Q: The target is a response regulator receiver protein from Isosphaeraceae.

Target sequence: MIATCSHTLLITADDPDARELLREILEPIGFRTWLAESGEQAIDIIRSTDIHLCLMEFHLPRLSGLEAARISRDIKADLPTILLTGEPDATLLRRALEARIYCVLPTPPTRDLVVYHVHRALRKVPPPRWNPSALPPPTDPPVPGSVTIPNGWRQP

Starting minibinder: MKTEEEKLREILKFLKSYLKMMRSIAKELIKEIKKAIEKGNDSFTLKTIKSYLDLMEYYFQEFKDFVEYLMK

This is the structural model for those sequences.
């Protein structure tokens, strides 16, 4: 707790109520916060300020939060990002892990959920067992006939 | 700070979100299995199916870890 009071967090959300909610959770426990209303703004701040963790909504104007997070990691490779969304789906969840998003939270997040994941991300607690490099590319399948069908699917 | 009721309400909220995630992953998994059956499939498609199962396991483990955190 005290060791984290010098950390600076970037909160990116289009909705000012969302930005304020997260700031009100995080500043009282000792974090400094920067606010951005777009992915472009977030990227500019990351270039000019020593940001230790990003909280970023997926739905942002022009650039999605996932796209902004990818650009941000090109700027600062070890910058953890927590993505927030009200509509998680398999495509988003998979792409977030491939992009090394630390975790994906539902909106609106609870205080405990935010604090829990922020502290884990800053302490570099490894995420659950999952290796993004183990995911095959979502491309055309190779030559047919080399794959067996799982028995469970063939039985109703 | 939280009462037992407040913890249970938070677990319920996260469970609902978790189930939405699982439903979405399961839909994609079903689609991939159907493609595998239609095309007379290969080891690449089985790896893709495994990757969706790994994704489900990942988010189940996150759910479990957070619930254990709340119960302390």
């Amino acid at each position: 707790m005290i060791a984290t009071c010098s950390h600076t967090l970037l909160i990116t959300a289009d909705d000012p109520d969302a930005r304020e909610l997260l700031r009100e959770i995080l500043e009282p426990i000792g974090f400094r916060t920067w606010l951005a209303e777009s992915g472009e703004q977030a990227i500019d701040i990351i270039r000019s300020t020593d940001i230790h963790l990003c909280l970023m909504e997926f739905h942002l104007p022009r650039l999605s939060g996932l796209e902004a997070a990818r650009i941000s990691r090109d700027i600062k490779a070890d910058l953890p990002t927590i993505l927030l969304t009200g509509e998680p789906d398999a495509t988003l969840l998979r792409r977030a892990l491939e992009a090394r998003i630390y975790c994906v939270l539902p909106t609106p997040p609870t205080r405990d959920l935010v604090v829990y994941h922020v502290h884990r991300a800053l302490r570099k607690v490894p995420p659950p067992r999952w290796n993004p490099s183990a995911l095959p590319p979502p491309t055309d399948p190779p030559v047919p006939g080399s794959v067996t069908i799982p028995n469970g699917w063939r039985q109703p | 700070m939280k009462t037992e009721e407040e913890k249970l309400r938070e677990i319920l909220k996260f469970l609902k979100s978790y189930l939405k995630m699982m439903r979405s992953i399961a839909k994609e998994l079903i689609k991939e299995i159907k493609k595998a059956i239609e095309k007379g499939n290969d080891s690449f498609t089985l790896k893709t199916i495994k990757s969706y199962l790994d994704l489900m396991e990942y988010y189940f483990q996150e759910f479990k870890d957070f619930v254990e955190y709340l119960m302390k």

A: Every structure and binding outcome here comes from computational prediction, not measurement.

Q: How does the first design fare, with S51→W and Y58→L in the binder's second helix?

A: It is inferior by the score. S51 only grazes the target's W130 and L135, while Y58 rests against its L97, P128 and W130. The variant has no reliable pose. Losing the broad ring may matter, but so may the added bulk at 51. The start remains the incumbent, the best design so far.

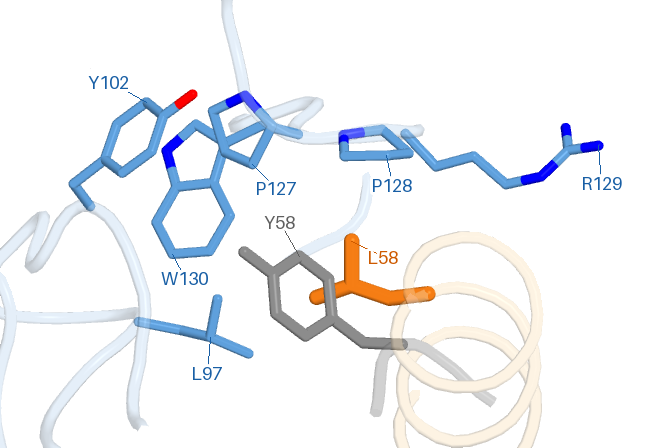
Y58→L near target L97, P128 and W130, with the old side chain gray, the new one orange and target residues blue. Each close-up shows one of several predicted models, with close polar atoms joined by dashes; the text goes by what most predictions agree on, which may be fewer bonds.

Q: What about Q61→R with Y69→T, further along that helix?

A: By the score, this design is far inferior. Q61 lies against target P128 and Y69 against target Y116, and no dependable placement emerges once they change. Threonine is probably too small to replace the ring, though arginine could share the blame.

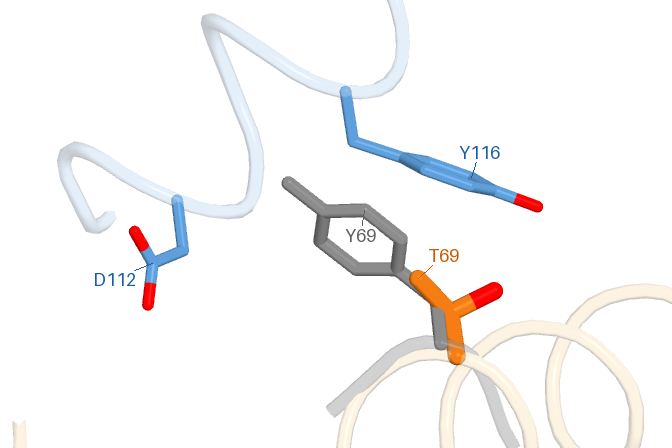
Y69→T, overlaid on the earlier pose, near target D112 and Y116.

Q: And Y69→E, with I37→Y in the first helix?

A: That pair is also far inferior by the score, with an uncertain pose. I37 has no steady target contact to lose, so suspicion falls on trading the ring beside target Y116 for an acid.

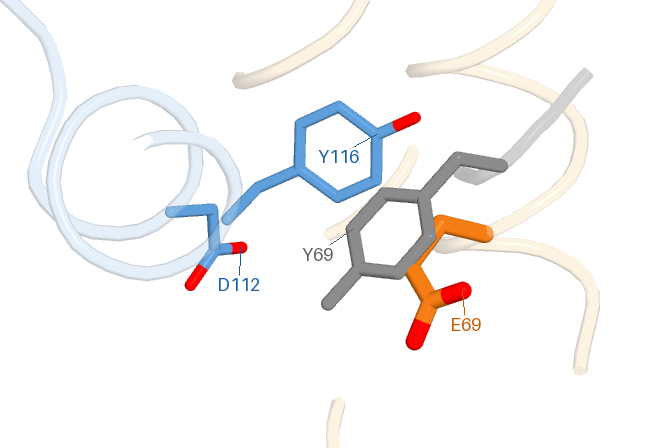
Y69→E beside target D112 and Y116.

Q: Next is Y69→K, with K13→N in the first helix.

A: The score marks it far inferior, and again the binder finds no convincing position. K13 only brushes target T110. Polar, acidic and basic replacements for Y69 all fare badly, suggesting that target Y116 favors an aromatic neighbor, although each comes with a second mutation.

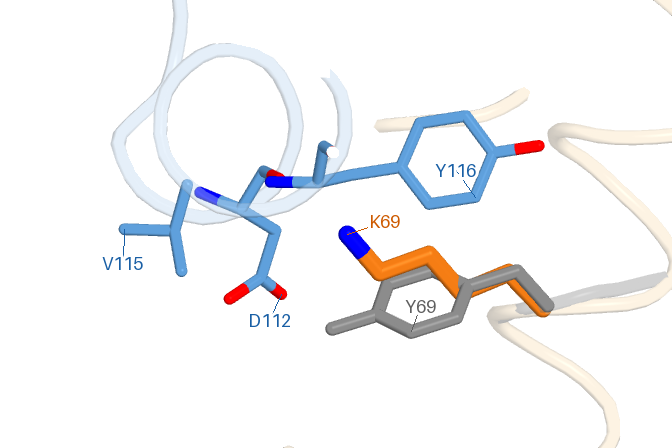
Y69→K, overlaid on the earlier pose, near target D112, V115 and Y116.

Q: What do S17→T in the first helix and E57→K in the second do?

A: They leave the design about level by the score, so the incumbent stays. The pose shifts, but threonine meets target P106 just as serine does, and neither residue at 57 steadily touches the target.

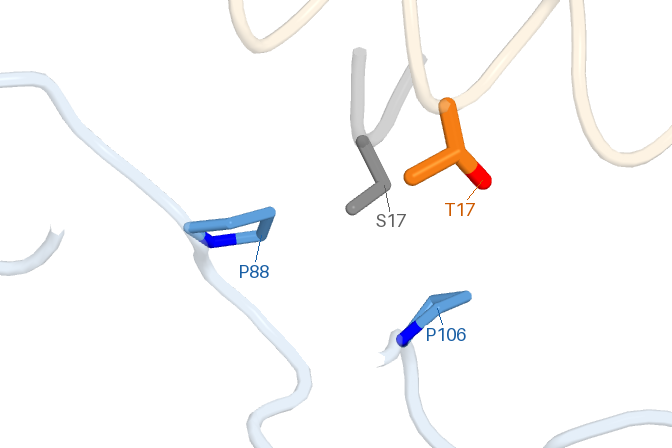
S17→T near target P88 and P106.

Q: How about L55→M alone, midway along the second helix?

A: This design is superior by the score and becomes the incumbent. Leucine contacts the target's L93, R94 and L97. In a shifted pose, methionine keeps L93 and R94, leaves L97 and reaches A90 and W130. Its longer, flexible chain plausibly fits this largely nonpolar patch better.

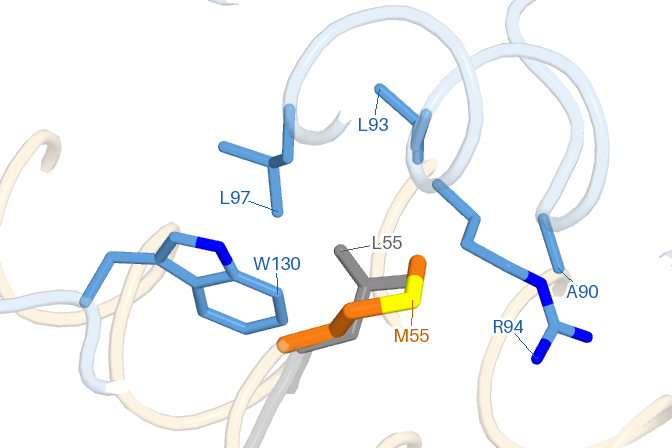
L55→M among target A90, L93, R94, L97 and W130.

Q: With M55 in place, what does S51→E do?

A: The score barely distinguishes it from the incumbent, which stays. Serine skims the target's R94, W130, L135 and P136, and glutamate skims only W130. Such light contacts seem to count for little.

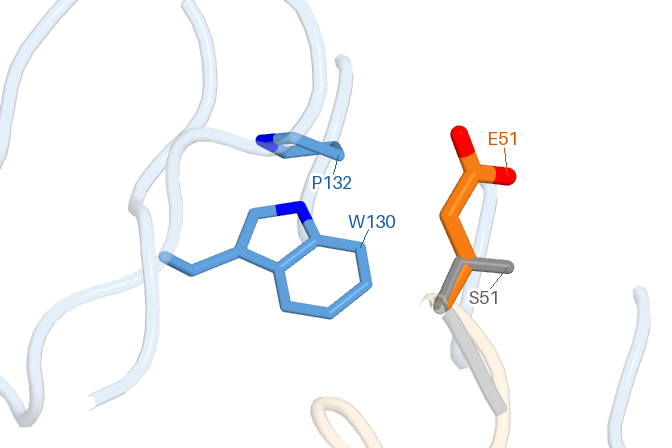
S51→E near target W130 and P132, with the old binder overlaid on the new pose.

Q: And two lysines in the second helix, T48→K and Q61→K?

A: The result is inferior by the score. Position 48 loses a faint contact with target P136. K61 hardly reaches target P128, where glutamine sits snugly, and binder E62 also comes away from that proline. Looser packing around P128 may be the cost.

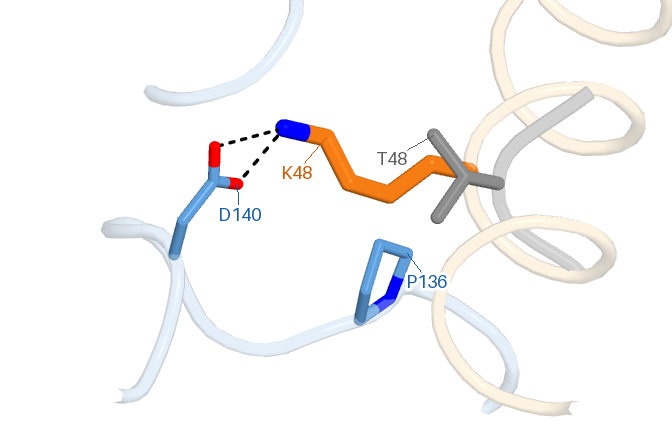
T48→K near target P136 and D140, with the old binder overlaid on the new pose.

Q: What if S51→E comes with E10→S in the first helix?

A: Together they are inferior by the score. E10 hydrogen-bonds to target T110 but sits near the like-charged D112. Serine bonds to D112 instead and loses T110, while E51 still makes only glancing contacts. Binder E62 gains a salt bridge to target R120, but binder Y59 loses its hydrogen bond to the backbone of target L93. Since S51→E alone changes little, E10→S is the likelier cause.

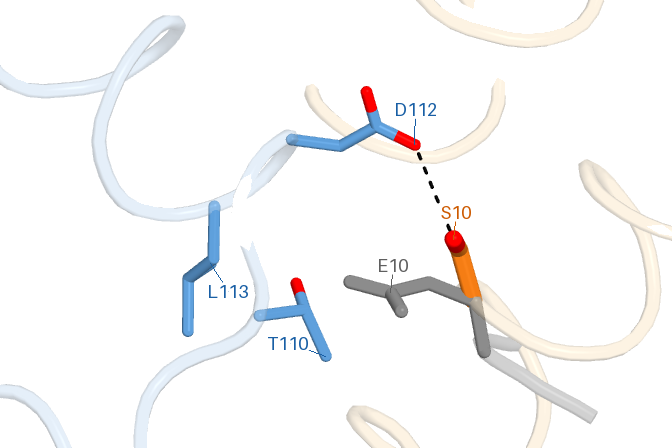
E10→S near target T110, D112 and L113.

Q: How does Y58→W fare on its own?

A: It is far inferior by the score. Tyrosine nestles against the target's L97, P127, P128 and W130, whereas tryptophan yields no trustworthy pose. Given the earlier leucine design, the site seems to need tyrosine's particular shape, beyond simply a hydrophobic or aromatic group.

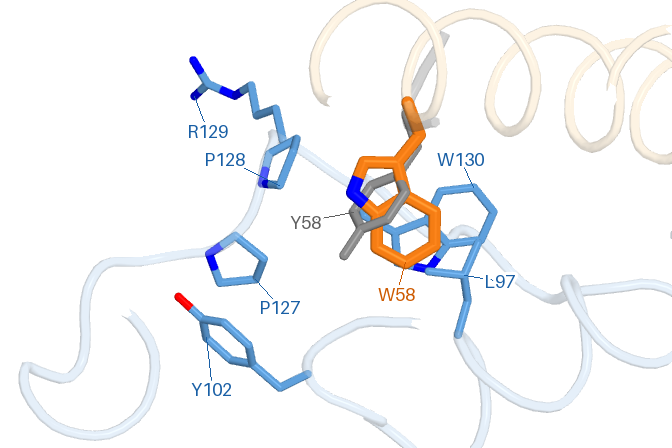
Y58→W, overlaid on the earlier pose, near target L97, P127, P128 and W130.

Q: What about Y52→K and Y59→A, both in the second helix?

A: By the score, the design is far inferior. Y52 leans on target R94, and Y59 covers target L93 and L97 while hydrogen-bonding to the L93 backbone. The variant's placement is unresolved. Lysine could repel R94 and alanine could leave a gap, but their effects cannot be separated.

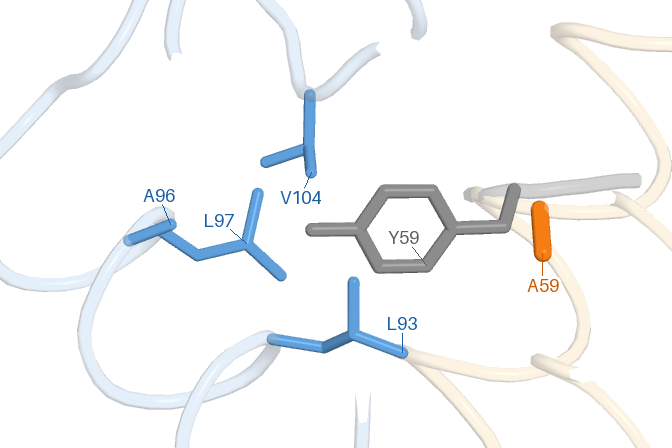
Y59→A, overlaid on the earlier pose, near target L93, A96, L97 and V104.

Q: Next come S17→F in the first helix and D65→E in the second.

A: This pair is far superior by the score and gives a new incumbent. Serine touches only target P106, while phenylalanine spreads across T85, P88, V104, L105 and P106. D65 merely grazes target Y116, but the longer glutamate forms a salt bridge with target R120. Binder F14 also gains contact with P106, and binder K20 engages the target's G86 backbone and E87. Both the buried ring and the charge pair plausibly help, and neither is tested alone.

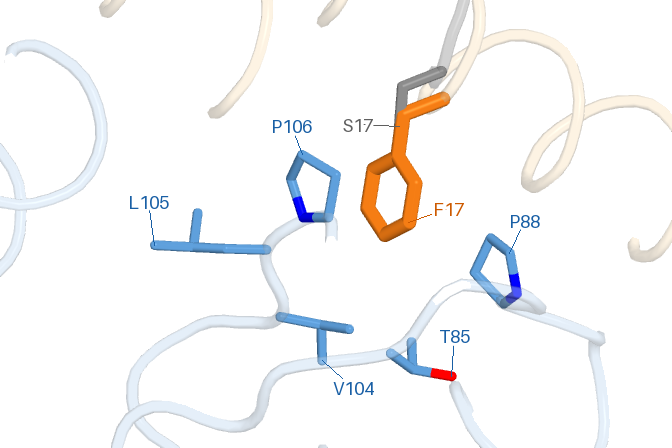
S17→F against target T85, P88, V104, L105 and P106.

Q: On that background, what does F44→L do in the second helix?

A: The design is roughly tied by the score, and the incumbent stands. Phenylalanine touches target P137 and leucine has no steady partner, so this loop contact appears dispensable.

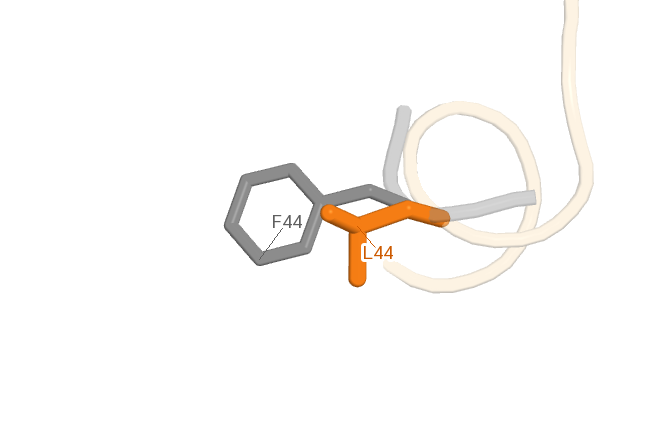
F44→L, with the old binder overlaid on the new pose and no target residue close enough to draw.

Q: And E10→D with E57→H?

A: Little changes by the score, so neither is kept. Aspartate retains contact with target T110 and stops packing against D112, but still puts a negative charge near it. Histidine gives up the salt bridge that E57 makes to target R129 in the incumbent, apparently at little cost.

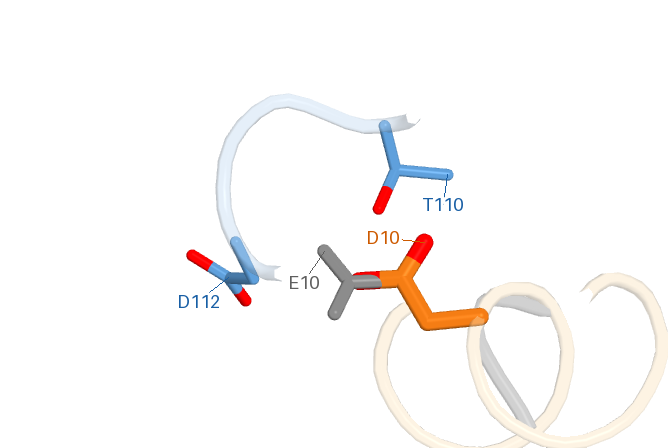
E10→D near target T110 and D112, with the old binder overlaid on the new pose.

Q: What happens with M55→Q?

A: Glutamine is inferior by the score. It keeps methionine's contacts with target R94 and L97 but loses L93 and W130. The two side chains are similar in length, so the polar amide probably suits this greasy patch less well.

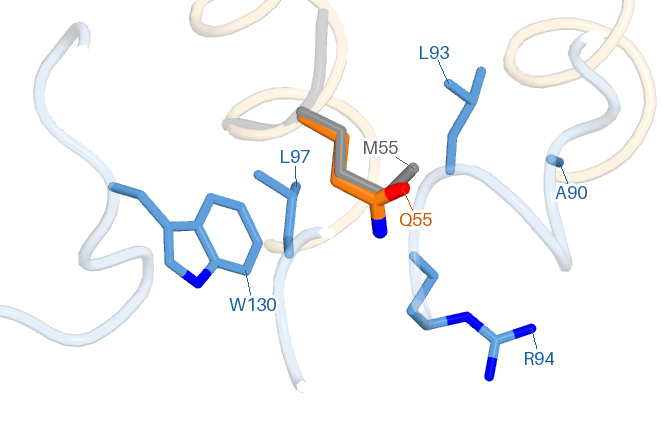
M55→Q among target A90, L93, R94, L97 and W130.

Q: How about S24→P in the first helix, with F44→R?

A: The score rates that design far inferior. Proline still touches target D89 and A90 but loses serine's hydrogen bond to the A90 backbone, and binder I25 slips off A90. Arginine loses target P137, as leucine does with little effect. That points toward proline, which also tends to distort helices, though the new charge at 44 may contribute.

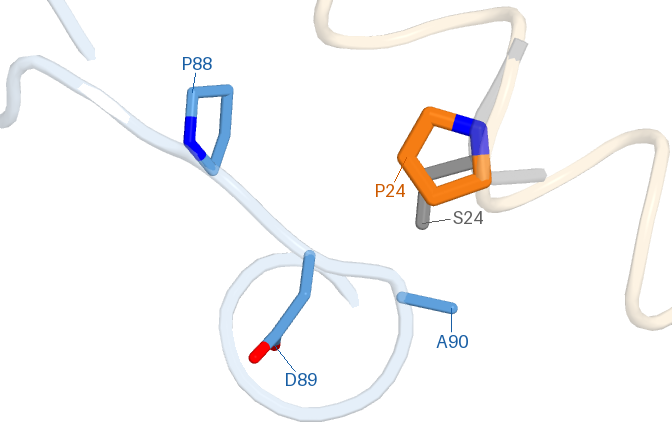
S24→P near target P88, D89 and A90.

Q: And Q61→M by itself?

A: It comes out about even by the score and is not adopted. Methionine lies against target P128 as glutamine does, suggesting that this contact matters more than the amide.

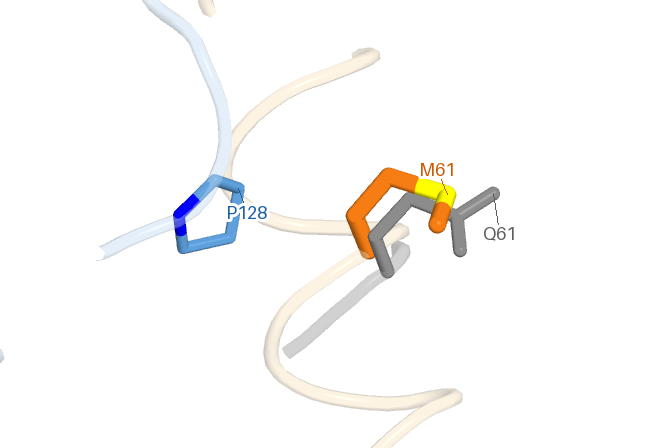
Q61→M beside target P128.

Q: What about K2→R and F66→L, near opposite ends of the binder's chain?

A: They make a design that is far inferior by the score. K2 forms a salt bridge with target D112, while arginine finds no steady contact. F66 sits against the target's D112, L113 and Y116, and leucine exchanges D112 for H117. Binder Q61 and E62 both lose target P128, so the disturbance spreads, though either mutation could be its source.

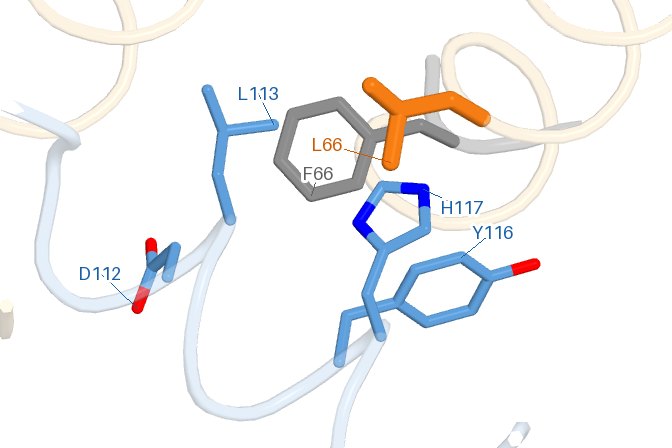
F66→L among target D112, L113, Y116 and H117.

Q: How do E10→N and K13→Y fare in the first helix?

A: The design is superior by the score and replaces the incumbent. Asparagine removes the like-charge pairing with target D112 and hydrogen-bonds to both T110 and D112. Where K13 barely reaches T110, tyrosine lies along the target's P106, P108 and T110 and bonds to the P108 backbone. Binder F44 and K47 gain contacts with target P136 and A134, while binder K2 and K20 lose their salt bridges. Either mutation, or both, may account for the gain.

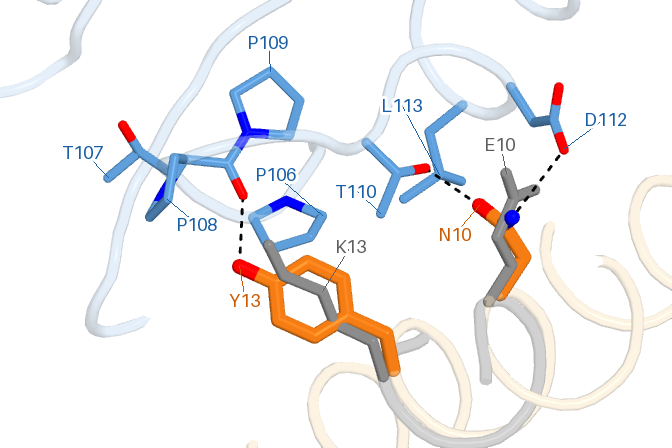
E10→N and K13→Y near target P106, P108, T110 and D112.

Q: Which design is best overall?

A: This last one, which carries E10→N, K13→Y, S17→F, L55→M and D65→E. It is far superior to the start by the score, and its interface is predicted with confidence.

Final sequence: MKTEEEKLRNILYFLKFYLKMMRSIAKELIKEIKKAIEKGNDSFTLKTIKSYLDMMEYYFQEFKEFVEYLMK

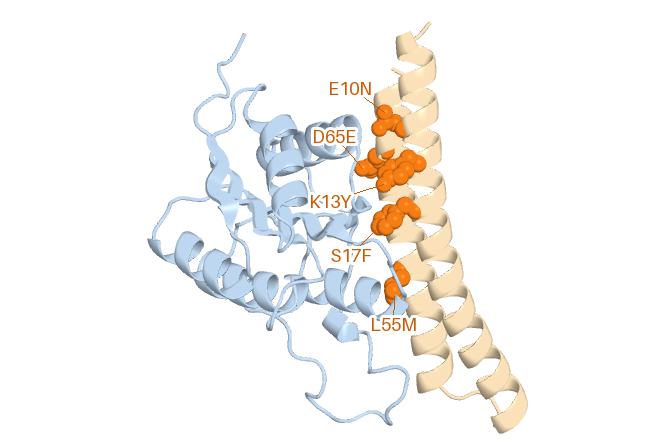
The final complex, with the target pale blue, the binder pale orange and side chains that differ from the start as orange spheres.

Q: What does this target want from a binder?

A: The predictions favor broad packing with a few well-placed polar bonds. On the binder's first helix, that means aromatic rings at 13, 14 and 17 around target P106, with nonpolar M21 and I25 against target L93. A neutral amide at 10 can bond to both target T110 and D112, and serine at 24 bonds to the backbone of target A90.

On the second helix, they favor flexible, nonpolar methionine at 55 and tyrosines at 52, 58 and 59, covering the target's L93, R94, L97 and W130. Glutamine or methionine at 61 suits target P128, glutamate at 65 reaches target R120, and rings at 66 and 69 meet target Y116. Binder positions 44, 51 and 57 tolerate some change.

The clearest things to avoid are tryptophan at 58 and glutamine at 55, each tested alone. Paired mutations also argue, less firmly, against serine at 10, proline at 24, a positive charge at 61, and removing the rings at 52, 58, 59, 66 or 69.